User: A tyrosine, the only one in its chain, sits in a helix at the binding site of transcription elongation factor 1 homolog from Microsporidia. I have an 80-residue minibinder designed against this site.

The target sequence is: MGRKKTLRSKLRTKKKKHALESRFNCPECSNENVVHCKVDRKINRGSAFCTVCGASFGCSVNNLTQPIDVYSNWIDSLTDK

The starting binder is: SAAMEARAAALYIRIARNYVRDNRDDPEIRRAGRELDRVVRGARRMASAREYRLRVKRVHKRIVSIIRRRQLEEQQQQHQ

Computed backbone of the complex, before any changes:
């Protein structure tokens, strides 16, 4: 008993919408898309900065850390302090 | 404080829901979105606001990790 042939030939390219954000809402002033997060792997530092109210956050990072992870650390720090 | 925990959860939910909406073609992301909805619907049964935030954050991180994996796959396959 043979298996049926399946030609799942797909030239189908995935749209470019798997983008991780590097701009976020400010947890202090609530303005939208005003927080910029950066990861500097040369010095293992991450930073987040609000362009409206000036609130900022910094943390240590590793090679796997993404800008959204820096933002997550900021959010968490607000609940534990 | 419980208020700060709820605020943090709301920030995580907003981001995660945007990713789910923007990636509706991705079955792994759709499944993670359904998990997020269950966590949100179950909020009144959580022991604390902190438990709620941590559960929301876990689903948020799951969604982010799926997206990151997709990006790496696209870079290696489509643009080389």
């Amino acid at each position: 008993m043979g298996r049926k042939k399946t030609l799942r030939s797909k030239l189908r390219t995935k749209k470019k919408k798997h983008a991780l954000e590097s701009r976020f809402n400010c947890p202090e002033c609530s303005n939208e898309n005003v927080v910029h997060c950066k990861v500097d792997r040369k010095i293992n530092r991450g930073s987040a900065f609000c362009t409206v109210c000036g609130a900022s956050f910094g943390c240590s990072v590793n090679n796997l850390t993404q800008p959204i992870d820096v933002y997550s650390n900021w959010i968490d720090s607000l609940t534990d302090k | 404080s419980a208020a700060m925990e709820a605020r943090a959860a709301a920030l995580y939910i907003r981001i995660a829901r945007n990713y789910v909406r923007d990636n509706r073609d991705d079955p792994e992301i759709r499944r993670a979105g359904r998990e997020l909805d269950r966590v949100v619907r179950g909020a009144r049964r959580m022991a604390s606001a902190r438990e709620y935030r941590l559960r929301v954050k876990r689903v948020h991180k799951r969604i982010v990790s799926i997206i990151r994996r997709r990006q790496l796959e696209e870079q290696q396959q489509q643009h080389q």

How do the two meet?

Reply: All structures and outcomes here are computed, and none has been checked by experiment. The binder's first and third helices lie against the target helix carrying I68, Y71, I75 and D76. They also reach the target stretch around H18 and L20, and a loop holding F24 and P27. Each change is made to the binder and compared with the running best, initially the starting design.

User: Is I29E enhancing, neutral or detrimental for affinity?

Reply: Detrimental, by prediction. Binder I29, in the second helix, only grazes target H18, and the variant cannot be placed on the target with confidence. That faint contact explains little, though a charge here might disturb the binder's own packing.

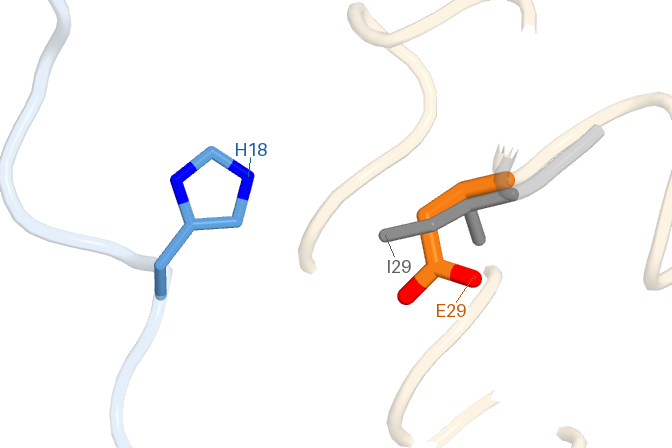
I29E near target H18, with the variant overlaid on the earlier pose, the old side chain gray, the new one orange and target residues blue. In every panel, a dashed line is a polar contact in that particular model; only those that persist from model to model count as bonds in the text.

User: Which binds more strongly, E74D or the running best?

Reply: Neither; they look equivalent in the prediction. Binder E74, in the third helix, has no lasting contact, while the shorter aspartate hydrogen-bonds to target H18. An exposed bond like this may gain little over bonding to water.

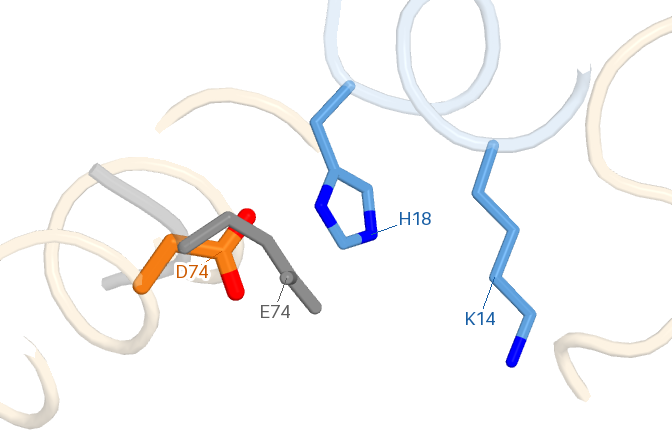
E74D with target K14 and H18.

User: Does I67V impair binding?

Reply: No, predicted binding is left intact. Valine rests against target H18 and L20 just as isoleucine does, although binder H60 and R68 lose contacts with target I68 and Q66. This third-helix position seems to tolerate a smaller hydrophobic side chain.

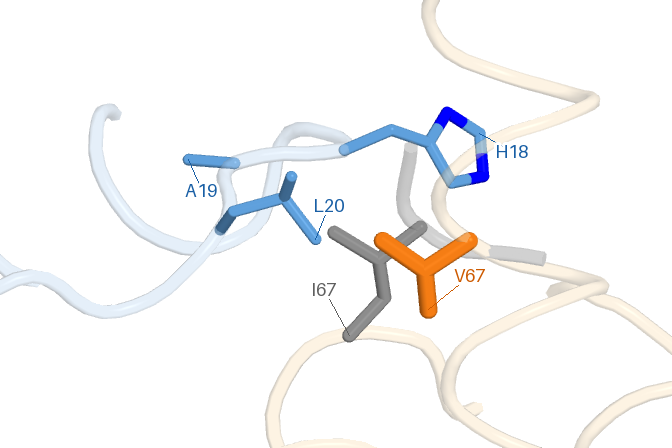
I67V with target H18, A19 and L20.

User: Could K57S weaken the interaction?

Reply: Unlikely; it is expected to stay similar. Serine gives up the lysine's salt bridge to target D76, but binder R68 gains one to target D69. Binder R53 also pairs with D76 in the starting design, which may make the lysine dispensable.

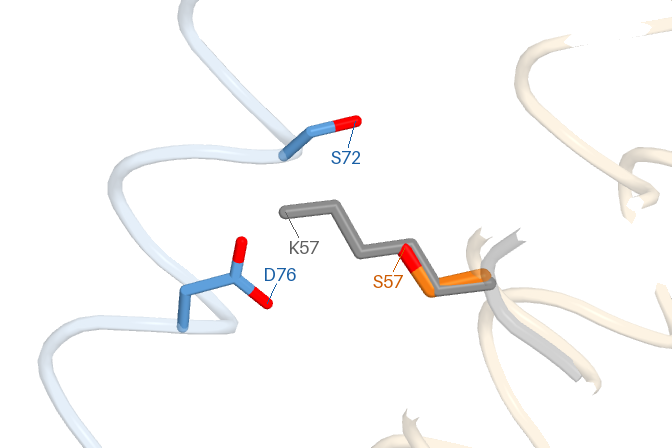
K57S with target S72 and D76.

User: Is the A8F variant predicted to bind more strongly?

Reply: No, it is predicted to bind more weakly. Binder A8, in the first helix, lightly brushes target I75 and T79, and with phenylalanine no reliable pose emerges. The ring probably needs more room than the helices leave between them.

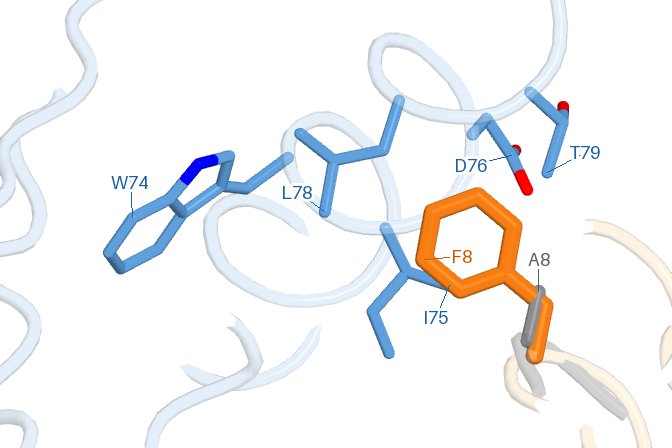
A8F overlaid on the earlier pose, with target W74, I75, D76, L78 and T79.

User: What is the expected effect of M4R and L11Q together?

Reply: They are expected to enhance binding. In the first helix, binder M4 only skims target L78 and T79, whereas arginine settles against T79. Glutamine trades the leucine's packing against target P27 and I75 for slight contact with N25 and Y71. Elsewhere, binder V64 and E74 gain contacts with target L20 and H18, while binder R14 loses its salt bridge to target E32. Neither change can be credited alone, and both enter the running best.

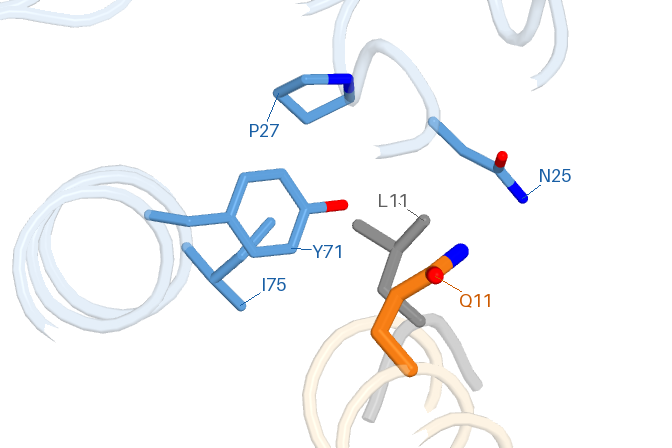
L11Q with target N25, P27, Y71 and I75.

User: How would you classify A8H combined with L54K?

Reply: As detrimental to predicted affinity. Histidine presses against target I75, but binder Y12 loses hydrogen bonds to target D76 and the S72 backbone, and binder I15 leaves target Y71. Position 54, in the third helix, makes no consistent contact with either side chain. Crowding at position 8 is plausible, though this pair cannot establish it.

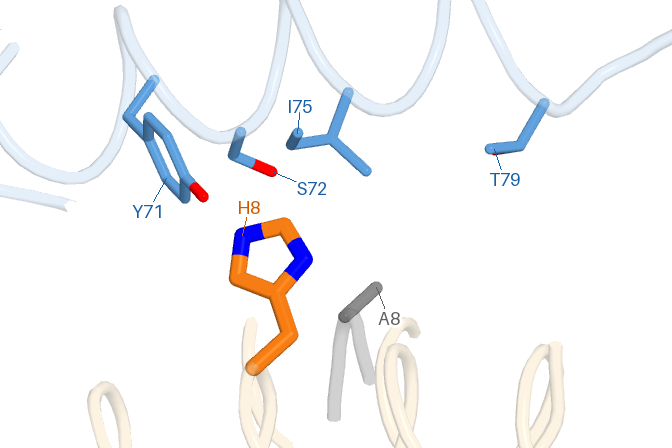
A8H with target Y71, S72, I75 and T79.

User: How does E5N rank against the running best?

Reply: The two are predicted to bind about equally. Glutamate and asparagine both lie against target T79 from the first helix, so removing the charge makes no evident difference here. The running best keeps E5.

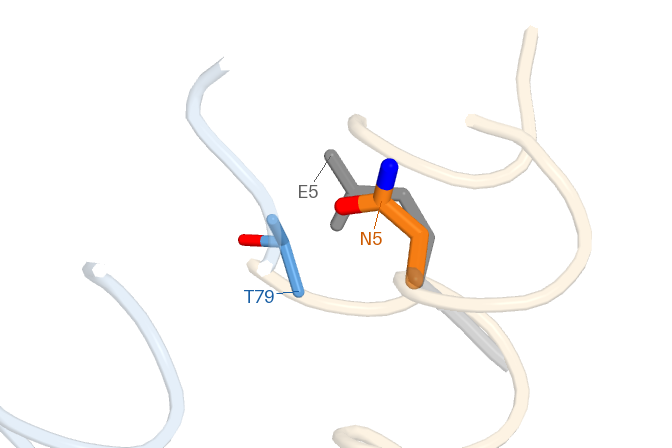
E5N with target T79.

User: Does A8H by itself impair binding?

Reply: Yes, predicted binding is impaired. The pose shifts, and where alanine brushes target I75 and T79, histidine instead meets I68, Y71 and S72, hydrogen-bonding to the serine. Binder Y12 and I15 lose the same contacts as in the paired variant. Together with A8F, this suggests that a bulky residue here displaces the helix, even when it makes contacts of its own.

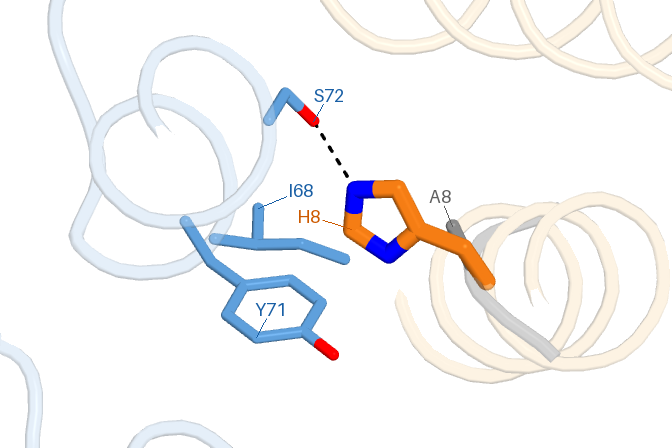
A8H with target I68, Y71 and S72, the old binder overlaid on the new pose.

User: Could R14D weaken the interaction?

Reply: Yes, the prediction is that it does. Both side chains make only glancing contact with target N25 from the first helix, so the contacts leave this unexplained. Aspartate may be unwelcome near acidic target residues such as E32, and it also suits helices poorly.

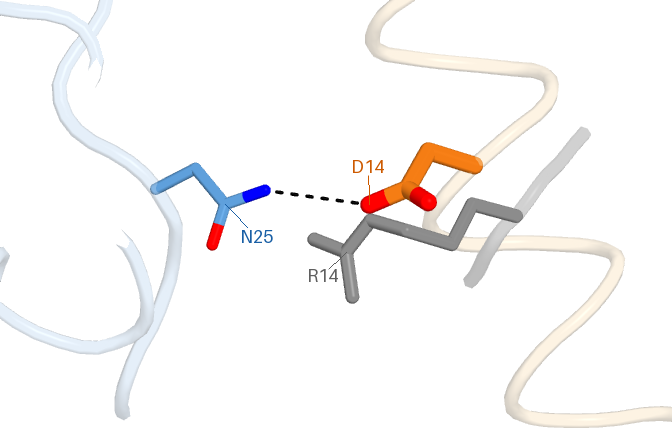
R14D with target N25.

User: Is the H60L variant predicted to bind more strongly?

Reply: Yes, far more strongly in the prediction. Binder H60, in the third helix, just reaches target I68 and S72, and leucine holds no steady contact in this variant. Around it, binder Q11 gains packing against target Y71 as I15 loses it, binder R53 leans on target D76, and binder Y19 moves its hydrogen bond from the backbone of target E21 to the side chain. These shifts hardly explain so large a gain. Leucine may stabilize the helix or suit the hydrophobic surroundings of target I68. H60L is carried forward.

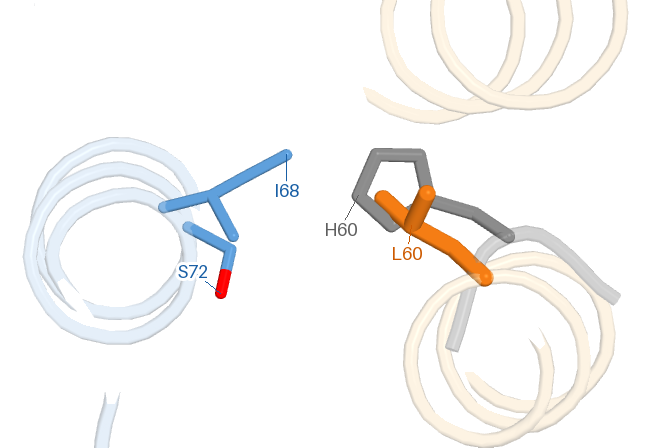
H60L with target I68 and S72.

User: With L60 in place, what is the expected effect of E5N?

Reply: It is expected to enhance binding. Asparagine stays against target T79 but drops the hydrogen bond that glutamate makes in this background. Binder R4 gains a salt bridge to target E28 and contact with L78, and binder Q11 reaches target F24, while binder Y12 lets go of target S72 and I75. Since the same change was neutral earlier, the benefit probably depends on how the first helix can settle in this background. E5N joins the running best.

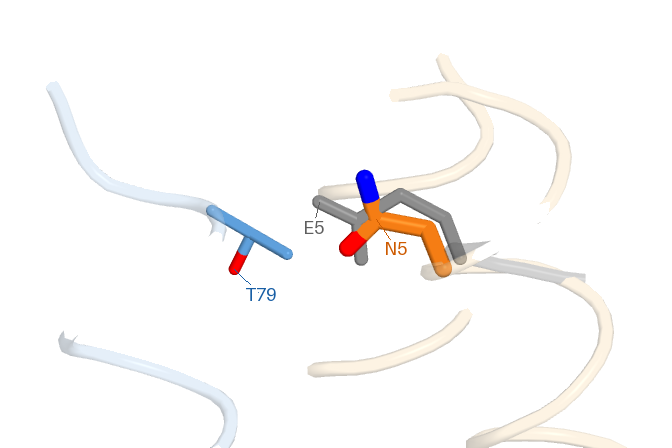
E5N with target T79, the old binder overlaid on the new pose.

User: Are R7L and R21Y together enhancing, neutral or detrimental?

Reply: Neutral, as predicted. In the first helix, leucine loses the faint contact of binder R7 with target S30. Tyrosine removes a positive charge close to target K16 and grazes target R12. Binder Y12 regains its contacts with target S72 and I75, but R4 and Q11 lose their recent gains, so the effects may cancel. Neither change is kept.

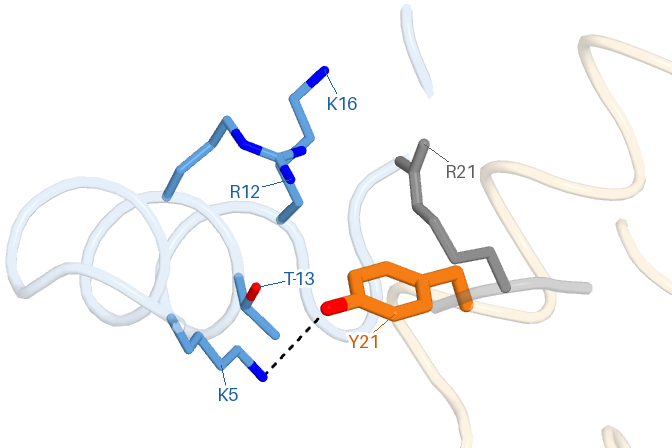
R21Y with target K5, R12, T13 and K16.

User: Which binds more strongly, R7T or the running best?

Reply: Their predicted binding is equivalent. Arginine only brushes target S30, and threonine has no persistent contact. Position 7 seems to contribute little in this pose.

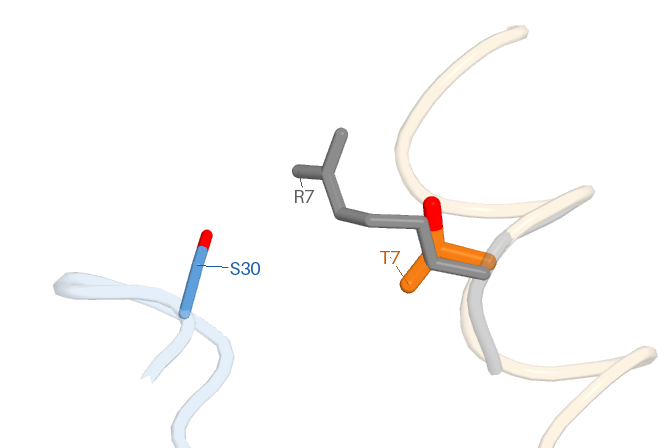
R7T with target S30.

User: Do R4I and N5Q together impair binding?

Reply: Yes, they are predicted to impair it. Isoleucine lies against target I75 and T79 but loses the arginine's salt bridge to E28 and its contact with L78. Glutamine keeps the asparagine's contact with target T79 and adds a hydrogen bond. Farther away, binder K61 loses packing against target D69, and binder V64 against target Q66 and I68. The missing salt bridge is a plausible cause, but the two changes cannot be separated.

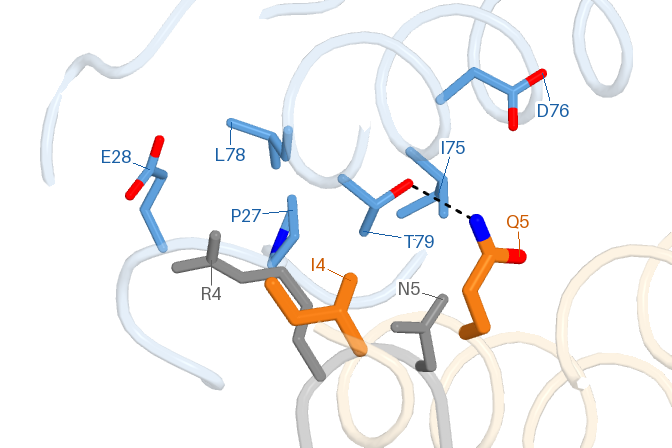
R4I and N5Q with target P27, E28, I75, D76, L78 and T79.

User: Could Y12M weaken the interaction?

Reply: Yes, it is predicted to weaken it greatly. Methionine touches target I68 and Y71 from the first helix, as tyrosine does. However, binder N5 and R53 lose interactions with target T79, and binder Y19 loses packing against target E21, despite new polar contacts from R50 and R53. A broad, rigid ring probably seats the helix in a way that a flexible chain cannot.

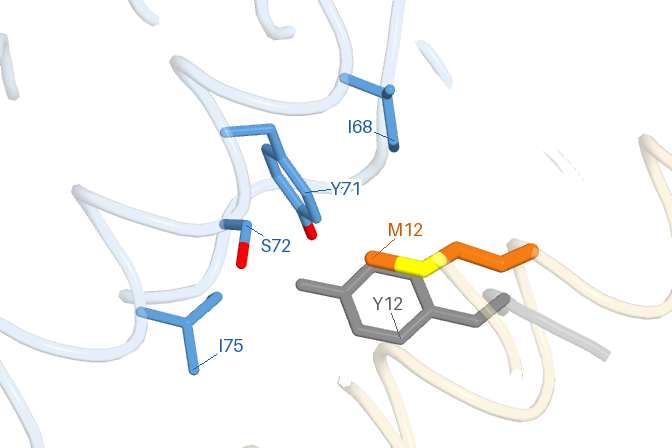
Y12M with target I68, Y71, S72 and I75.

User: Is the R50M variant predicted to bind more strongly?

Reply: No, it appears comparable in the prediction. The salt bridge from binder R50, in the third helix, to target D80 gives way to slight contact with T79 and D80. That pair lies near the target's chain end and may be too exposed to matter much.

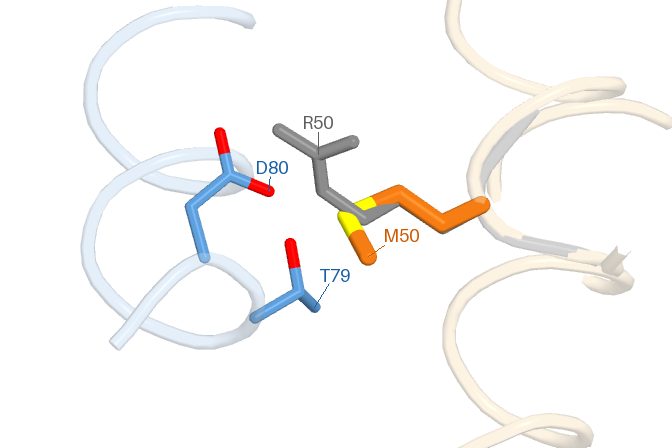
R50M with target T79 and D80.

User: What is the expected effect of I67R?

Reply: It is expected to diminish binding sharply. Isoleucine nestles against target H18 and L20, while arginine lies along A19 and L20 and hydrogen-bonds to the H18 backbone. Binder Y19 loses its hold on target E21, and binder K61 its packing against target D69. As valine was tolerated, the spot seems to prefer a compact hydrophobic residue to a long, charged one, especially beside the target's run of lysines.

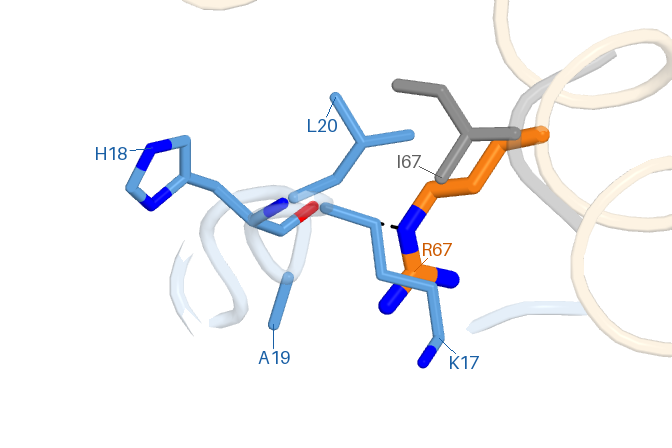
I67R with target K17, H18, A19 and L20.

User: Which design comes out best overall?

Reply: The one carrying M4R, E5N, L11Q and H60L, which is predicted to bind far better than the start and has a confidently modelled interface.

Its sequence is: SAARNARAAAQYIRIARNYVRDNRDDPEIRRAGRELDRVVRGARRMASAREYRLRVKRVLKRIVSIIRRRQLEEQQQQHQ

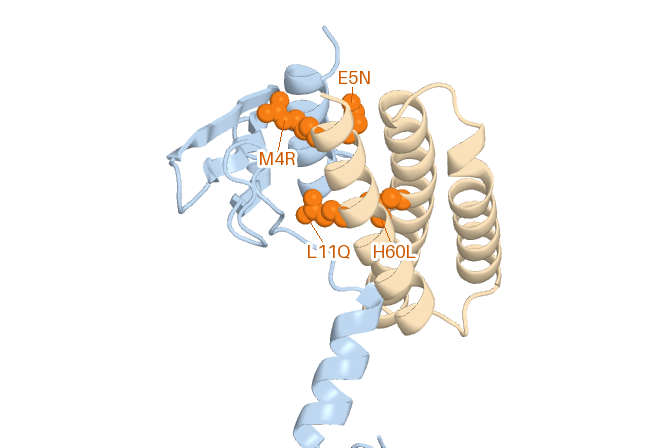
The final complex, with the target pale blue, the binder pale orange and the side chains that differ from the start as orange spheres.

User: What does this target want from a binder?

Reply: The predictions favor a hydrophobic center: an aromatic ring at binder position 12 against target I68 and Y71, a compact nonpolar residue at 67 against target H18 and L20, and leucine rather than histidine at 60, which rests on target I68 in the final model. Binder I15, Y19 and V64 extend this surface toward target F24 and L20, though no variant tests them.

Around that center, they favor polar side chains. Binder R4 pairs with target E28, and Q11 hydrogen-bonds to target Y71 and the N25 backbone, although their benefit is seen only jointly. Asparagine at 5, beside target T79, helps once L60 is present. Binder R50, R53, K57 and K61 meet the target's acidic D69, D76 and D80, yet the salt bridges from 50 and 57 each look dispensable, as does the arginine at 7.

The predictions argue against bulk at binder position 8, methionine in place of the ring at 12, aspartate at 14, glutamate at 29 and arginine at 67. They also give little reason to add a hydrogen bond at the cost of the surrounding packing.